Swapping side chains in a minibinder against a sigma-70 factor

The target was an RNA polymerase sigma-70 factor from Mucilaginibacter sp. PPCGB 2223.

Target sequence: MISLIQNGDIKAFDEFYKQNWRQLYQMAYHSTGSVEDAKDLVQNVFINFWNARYSIDVNQYHQSYLFTSLRNSIINHYKKDEVKKRGLEELLHFDNQPAHTSEDHYIAKELAQNISTQVEELPQKMQRVFVLSRYEHLSINEISETLNITPRTVKNQLSSALKILRTRVGTCGIILFYIFFK

Starting binder: SSELEKKIESFKALLKKAAAEYDEQIKKAPVEERKKIVEEFLDIIDSLLKETGLEEEGFSAETVLALYQIFPP

Structure prediction before any mutation:
């Protein structure tokens, strides 16, 4: 199949897409929460595969090549957003701290060590709702009764907590979740 | 990289089974027992990290559990 694709066989490429797109899409959707972003990320993986097809060693090709390509596309998707946030923060709040950008040797280790403490850094009310929901497995109504707040407030606090946590863990945290659980 | 991938694949297979058992236990448990079930799952994750060699790579059971709680199945 790969050698046919290298020779420009469009029918072979279409079959290759059909065999692989669903698993890539499920990972991309889990990572972004967006149908449109997930479709774009998967399309880019196959476009990049087609454009690089002559560089692929047929004897060393493995299906993990597509998942590695998707992982890199997901990383780039969130890096663009982090750069925008950092640039805005620097504009509004001058910071004399030296900027260290080391994407190579700190990414996985630093993120793995920091993820477990991010829950402790949530605002107190959000932290309580998140812990009751995810660590004590209370329903929205059970949390509502426990904290004496409305179910709508519980939903909003939980949604806000998850948004904050997902932003703080970033792309590396999403990829680690997918590697370990999917 | 190849050795790390083998460790991750072994851990993932064992973790998937443990997570399925955890989900079933949580679903059936009364509220007052759920915290203990979470603590037992954490201990299982820690044991799996040690058995597969991923603890030596710097992964902690607390981080793995936190990822599971942040990203619903």
């Amino acid at each position: 199949m790969i050698s046919l694709i290298q020779n420009g066989d469009i029918k072979a490429f279409d079959e290759f897409y059909k065999q692989n797109w669903r698993q890539l899409y499920q990972m991309a959707y889990h990572s972004t929460g967006s149908v449109e972003d997930a479709k774009d990320l998967v399309q880019n993986v196959f476009i990049n595969f087609w454009n690089a097809r002559y560089s692929i060693d047929v004897n060393q090709y493995h299906q993990s090549y597509l998942f590695t390509s998707l992982r890199n596309s997901i990383i780039n998707h969130y890096k663009k957003d982090e750069v925008k946030k950092r640039g805005l923060e620097e504009l509004l709040h001058f910071d004399n701290q030296p900027a260290h950008t080391s994407e190579d040797h700190y990414i996985a280790k630093e993120l793995a060590q920091n993820i477990s403490t991010q829950v402790e850094e949530l605002p107190q009310k959000m932290q309580r709702v998140f812990v009751l929901s995810r660590y004590e497995h209370l329903s929205i109504n059970e949390i509502s009764e426990t904290l004496n707040i409305t179910p709508r407030t519980v939903k909003n606090q939980l949604s806000s907590a998850l948004k904050i946590l997902r932003t703080r863990v970033g792309t590396c945290g999403i990829i680690l979740f997918y590697i370990f659980f999917k | 990289s190849s050795e790390l991938e083998k460790k991750i694949e072994s851990f993932k297979a064992l973790l998937k089974k443990a997570a399925a058992e955890y989900d079933e236990q949580i679903k059936k448990a009364p509220v007052e027992e759920r915290k203990k079930i979470v603590e037992e799952f954490l201990d299982i994750i820690d044991s799996l990290l040690k058995e597969t060699g991923l603890e030596e790579e710097g992964f902690s059971a607390e981080t793995v559990l936190a990822l599971y709680q942040i990203f619903p199945p």

Every structure and every effect on binding described here came from calculation, and none was measured.

Round 1 made the swap K12Y in the binder's first helix, where Lys12 lay against target Lys182 and hydrogen-bonded to its backbone. Predicted affinity fell sharply, so the starting design remained the reference, the best design so far. The variant could not be placed reliably on the target. Perhaps a rigid ring could not reproduce the reach of lysine's flexible chain.

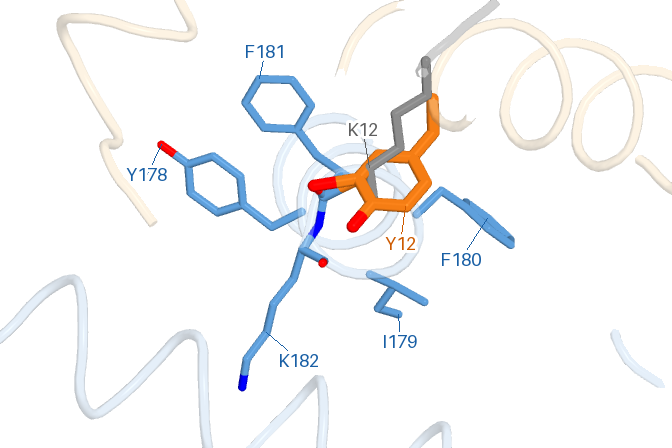
K12Y near target Phe180, Phe181 and Lys182, with the old side chain gray, the new one orange and target residues blue. In every panel, a dashed line is a polar contact in that particular model; the text counts only contacts that most of the models share.

Round 2 tried F71L/P73A. Binder Phe71, in the third helix, nestled among target Arg166, Val169, Gly173, Ile174 and Phe177, while the terminal Pro73 only grazed target Lys182. The pair scored far below the reference. No dependable binding geometry emerged, and this round alone could not separate the swaps.

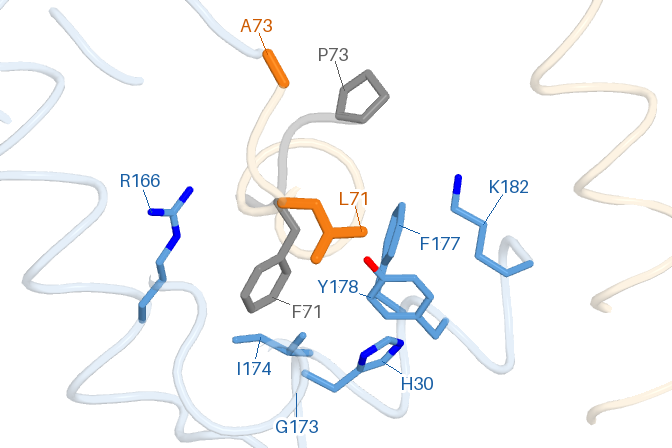
F71L/P73A with target Arg166, Ile174, Phe177 and Lys182.

Round 3 applied F71L alone, removing the same ring from between target Arg166 and Phe177. The calculation strongly disfavored it. The placement was again uncertain, so this swap sufficed to do the damage. Leucine is hydrophobic too, which suggests that the site needed phenylalanine's size or flat face.

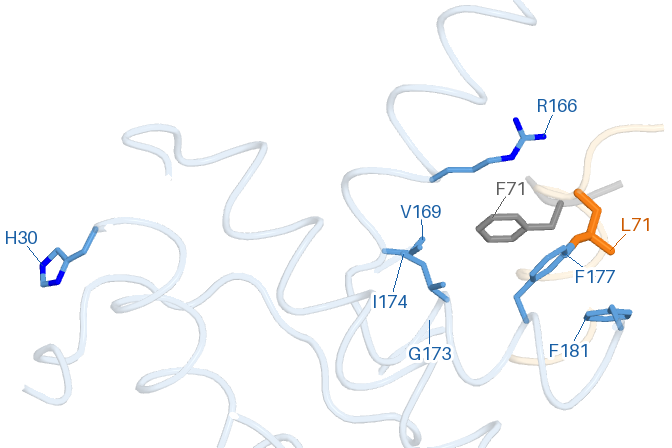
F71L among target Arg166, Val169, Gly173, Ile174 and Phe177.

In round 4, P72M replaced a proline in the binder's tail that brushed target Arg166 and Phe177. Predicted affinity increased, and the variant became the reference. Met72 rested on target Phe177 and made a backbone hydrogen bond to target Arg134, probably helped by a longer side chain and a freer backbone. The first helix changed contacts as well: binder Lys12 let go of target Lys182, and binder Glu5 approached the like-charged target Glu89.

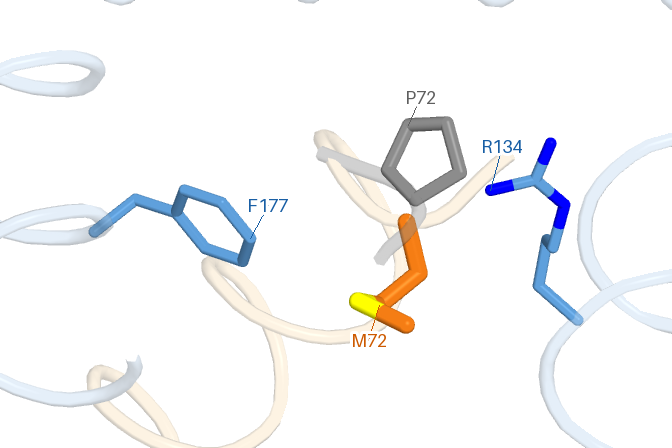
P72M with target Arg134 and Phe177, the old binder overlaid on the new pose.

Round 5 combined E5I/V38T, changing that glutamate near target Glu89 and a second-helix valine touching target Tyr135. The pair was expected to help and was carried forward. Ile5 lay against target Lys85 and Glu89, Thr38 added a hydrogen bond to the backbone of target Tyr135, and binder Lys12 regained its contacts. Relief of charge repulsion or the new hydroxyl on a valine-sized side chain could each explain the gain.

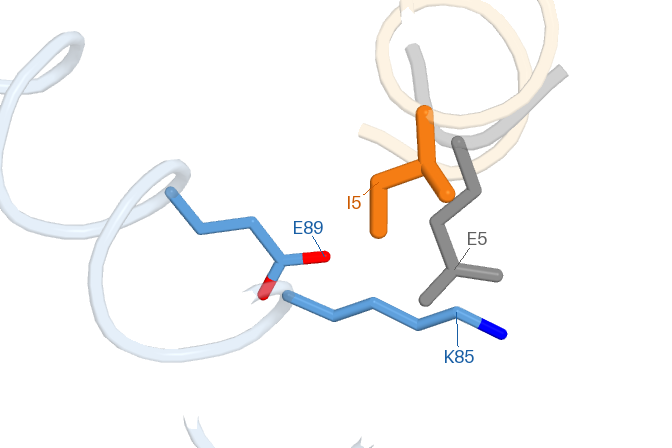
E5I beside target Lys85 and Glu89.

Round 6 tested T38R/L67V. Binder Thr38 held target Tyr135, and Leu67, in the third helix, touched target Ile115, Gly173, Leu176 and Phe180. Predicted affinity dropped steeply. Arg38 kept the hydrogen bond, but nearby binder Lys35 and Glu39 lost touch with the tyrosine, while Val67 traded target Gly173 and Phe180 for Phe177. Crowding by arginine, valine's shorter reach, or both may have been responsible.

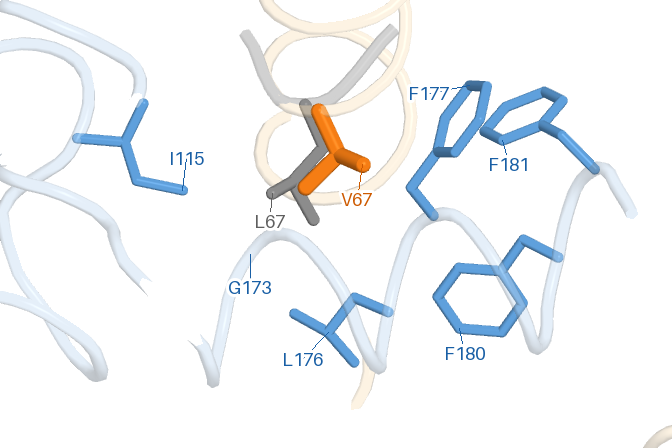
L67V with target Ile115, Leu176, Phe177 and Phe180.

Round 7 introduced I26H/F59L. Binder Ile26, in the first helix, met target His137, and the loop residue Phe59 met target Leu92, Leu176 and Phe180. This variant scored below the reference. His26 preserved its contact, whereas Leu59 retained only Phe180. Thinner hydrophobic coverage was a plausible cause, though neither swap was isolated here.

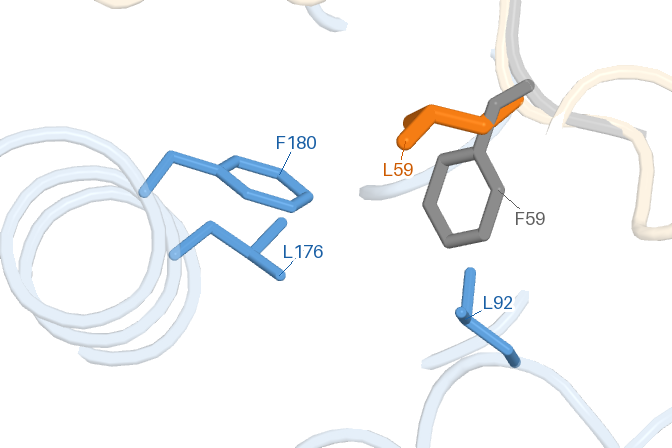
F59L with target Leu92, Leu176 and Phe180.

Round 8 brought L4E/F11I to the first helix, where Leu4 touched target Leu92 and Phe11 touched target Phe180. The swaps were expected to hurt badly. Neither new residue held a steady contact with the target. A charged group is a poor partner for leucine, and isoleucine cannot pack ring against ring, so either might have contributed.

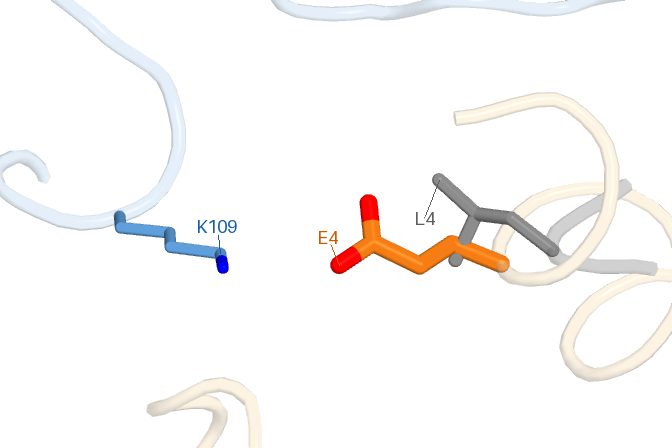
L4E with target Lys109, the old binder overlaid on the new pose.

Round 9 paired L4Q/V64I, replacing the leucine on target Leu92 and a third-helix valine on target Phe180 and Phe181. Predicted affinity was essentially unchanged, and the reference stood. Gln4 had no lasting contact, while Ile64 kept both rings. The leucine contact therefore seemed dispensable, unless the larger Ile64 made up for it.

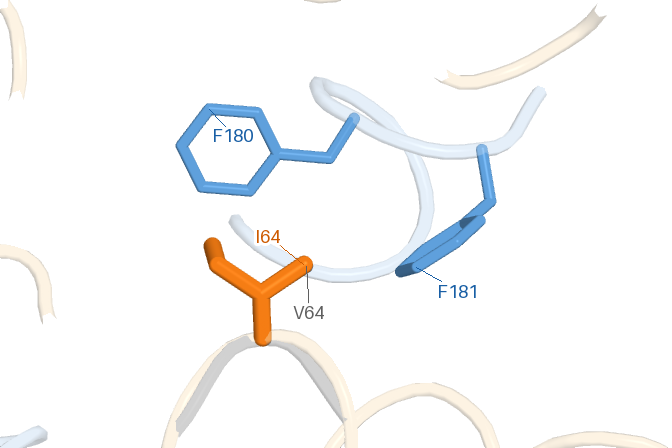
V64I with target Phe180 and Phe181, the old binder overlaid on the new pose.

In round 10, F11M alone replaced the binder ring lying on target Phe180. It scored far below the reference. Met11 still reached Phe180, but the binder shifted, and its Ile5 and Ile8 lost target Lys85 and Leu88, respectively. Together with round 8, this suggested that an aromatic ring here helped seat the first helix.

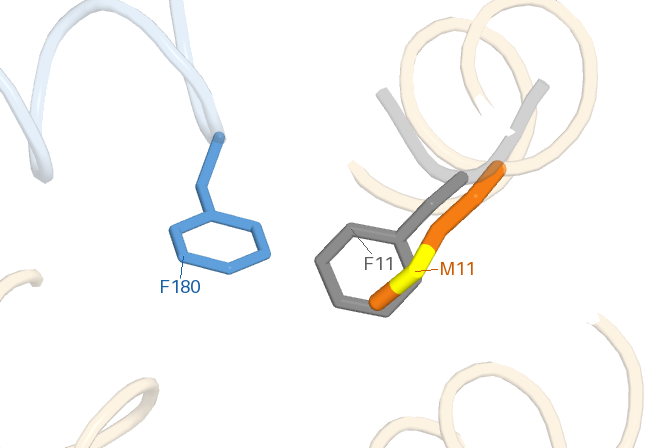
F11M with target Phe180, the old binder overlaid on the new pose.

Round 11 tried A19V/T63L. Binder Ala19, in the first helix, had no steady partner, while Thr63, in the third, touched target Ala112 and Ile115 and hydrogen-bonded to the target backbone at Ala112 and Gln113. The calculation favored the pair, which joined the reference. Val19 reached target Phe181, and Leu63 covered target Leu111, Ala112 and Ile115. Added nonpolar packing apparently outweighed the lost hydrogen bonds, though each swap's share was unknown.

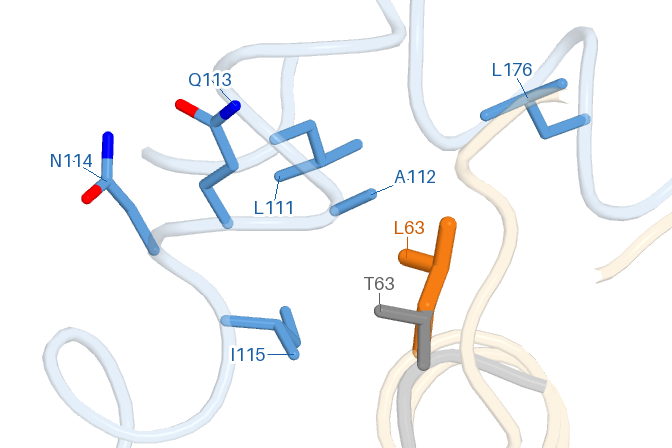
T63L with target Leu111, Ala112, Gln113 and Ile115.

Round 12 made the swaps T38R/L63T, at the threonine bonded to target Tyr135 and the leucine covering target Leu111, Ala112 and Ile115. A large decrease in predicted affinity followed. Thr63 only skimmed the target, and although Arg38 kept its bond, binder Lys35 again lost the tyrosine. Arginine was now suspect in two poor results, but had not been tested alone.

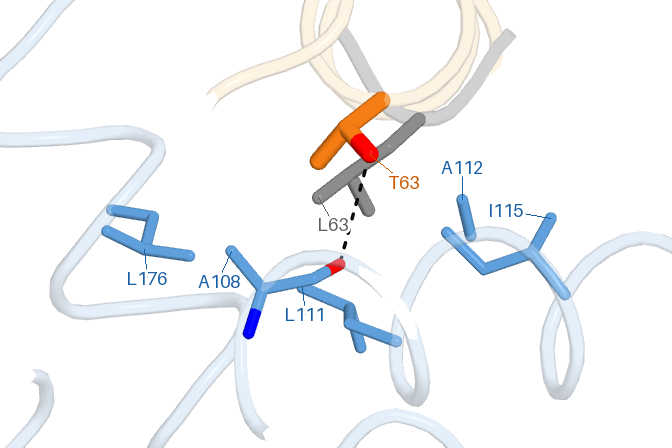
L63T with target Ala108, Leu111, Ala112 and Ile115.

Round 13 tested R34A/I70A. Binder Arg34, in the second helix, hydrogen-bonded to the backbone of target His137 and formed a salt bridge with target Glu142. Binder Ile70, in the third, sat against target Phe130, Leu165 and Arg166. The pair was heavily disfavored by the calculation. Ala34 still touched His137 but made neither polar link, and Ala70 scarcely reached its neighbors. Either loss could have been costly.

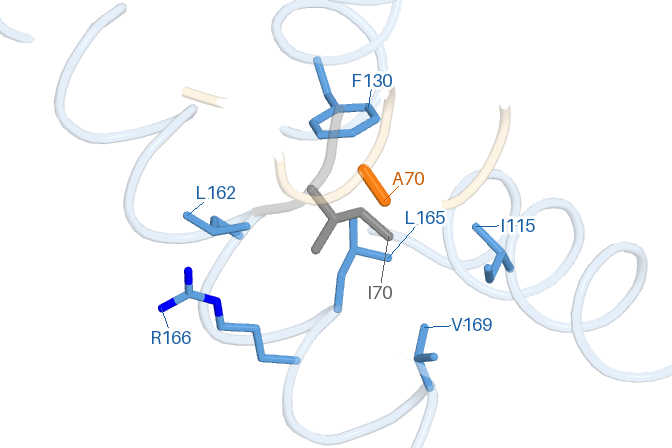
I70A with target Phe130, Leu162, Leu165 and Arg166.

Round 14 combined E39K/F59L. Binder Glu39, in the second helix, leaned on target Tyr135, and Phe59 on target Leu92, Leu176 and Phe180. The variant scored about level with the reference and was not kept. Lys39 hardly met the tyrosine, while Leu59 held both Leu92 and Phe180. Retaining Leu92 may partly explain the contrast with round 7, although the reference and the accompanying swap also differed.

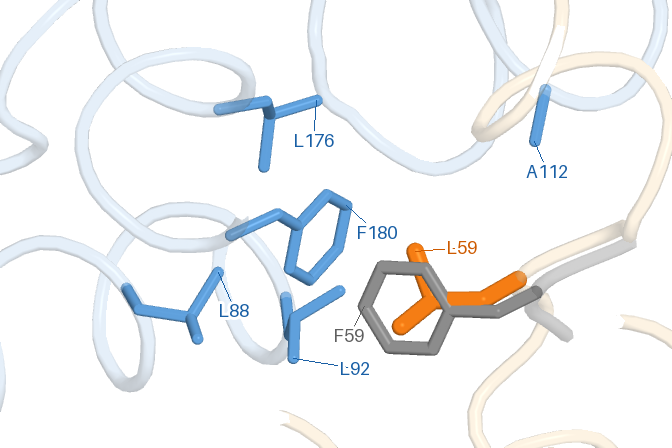
F59L with target Leu88, Leu92, Leu176 and Phe180.

Round 15 introduced S60E/L67K. The binder's loop residue Ser60 grazed target Ala112, and Leu67 lay on target Gly173, Leu176 and Phe180. Predicted affinity decreased greatly, and no trustworthy arrangement of the complex was found. Forcing a charged lysine onto a nonpolar surface was a likely cause, though the glutamate could also have mattered.

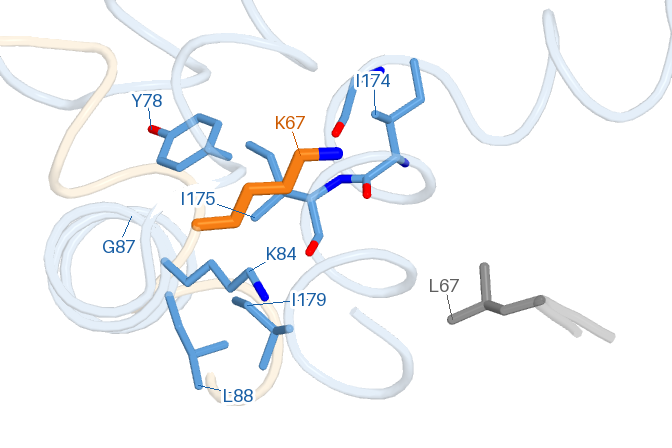
L67K overlaid on the earlier design's pose, with target Leu88, Ile174, Ile175 and Ile179.

In round 16, I70Q changed the binder isoleucine resting on target Phe130, Leu165 and Arg166. It was expected to hurt severely. The binder's position became too uncertain to assign contacts. A polar amide presumably paid to shed water in this greasy pocket, and the result agreed with round 13 in pointing to a need for hydrophobic bulk.

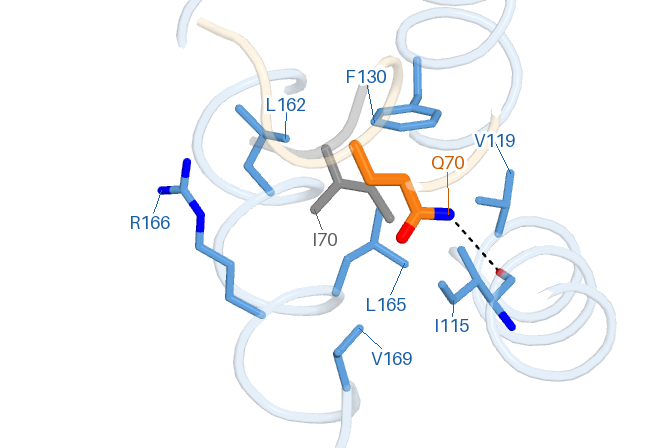
I70Q with target Phe130, Leu165, Arg166 and Val169.

Round 17 tried I26H alone, at the binder isoleucine touching target His137. The calculation showed no clear preference, and the reference was retained. His26 kept the contact, so this position appeared to accept a polar ring. That hinted that the decline in round 7 arose from F59L or the combination, in that earlier setting.

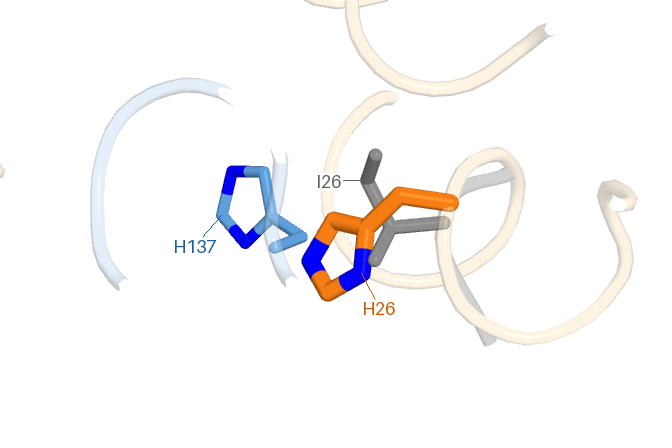
I26H beside target His137.

The best design overall was the reference from round 11, carrying E5I/A19V/V38T/T63L/P72M. Its predicted affinity was far above that of the start, and its interface was modelled with confidence.

Final binder: SSELIKKIESFKALLKKAVAEYDEQIKKAPVEERKKITEEFLDIIDSLLKETGLEEEGFSAELVLALYQIFMP

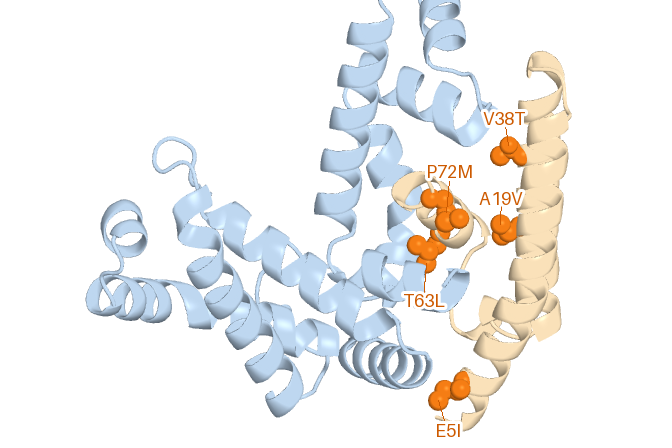
The whole final complex, with the target pale blue, the binder pale orange and side chains that differ from the start as orange spheres.

For this target, the predictions favored a broad hydrophobic face flanked by polar links. The best-supported binder residues were aromatic Phe11 on target Phe180, aromatic Phe71 beside target Phe177, and bulky, nonpolar Ile70 against target Phe130 and Leu165. Lysine was preferred to tyrosine at binder position 12, and methionine to proline at 72. Nonpolar Val19 and Leu63 were favored as a pair, as were uncharged Ile5 and small, polar Thr38, although Ile5 was not among the final contacts. On the target stretch from Arg134 to Glu142, binder Arg34 and Thr38 supplied hydrogen bonds to the backbone, with the arginine adding a salt bridge.

Binder positions 4, 26, 39 and 64 looked more forgiving, and position 59 depended on context. The predictions argued against removing the rings at binder positions 11 and 71 or making 70 polar. With less certainty, because those swaps came in pairs, they also disfavored alanine at 34 or 70, arginine at 38, and a shorter or charged side chain at 67.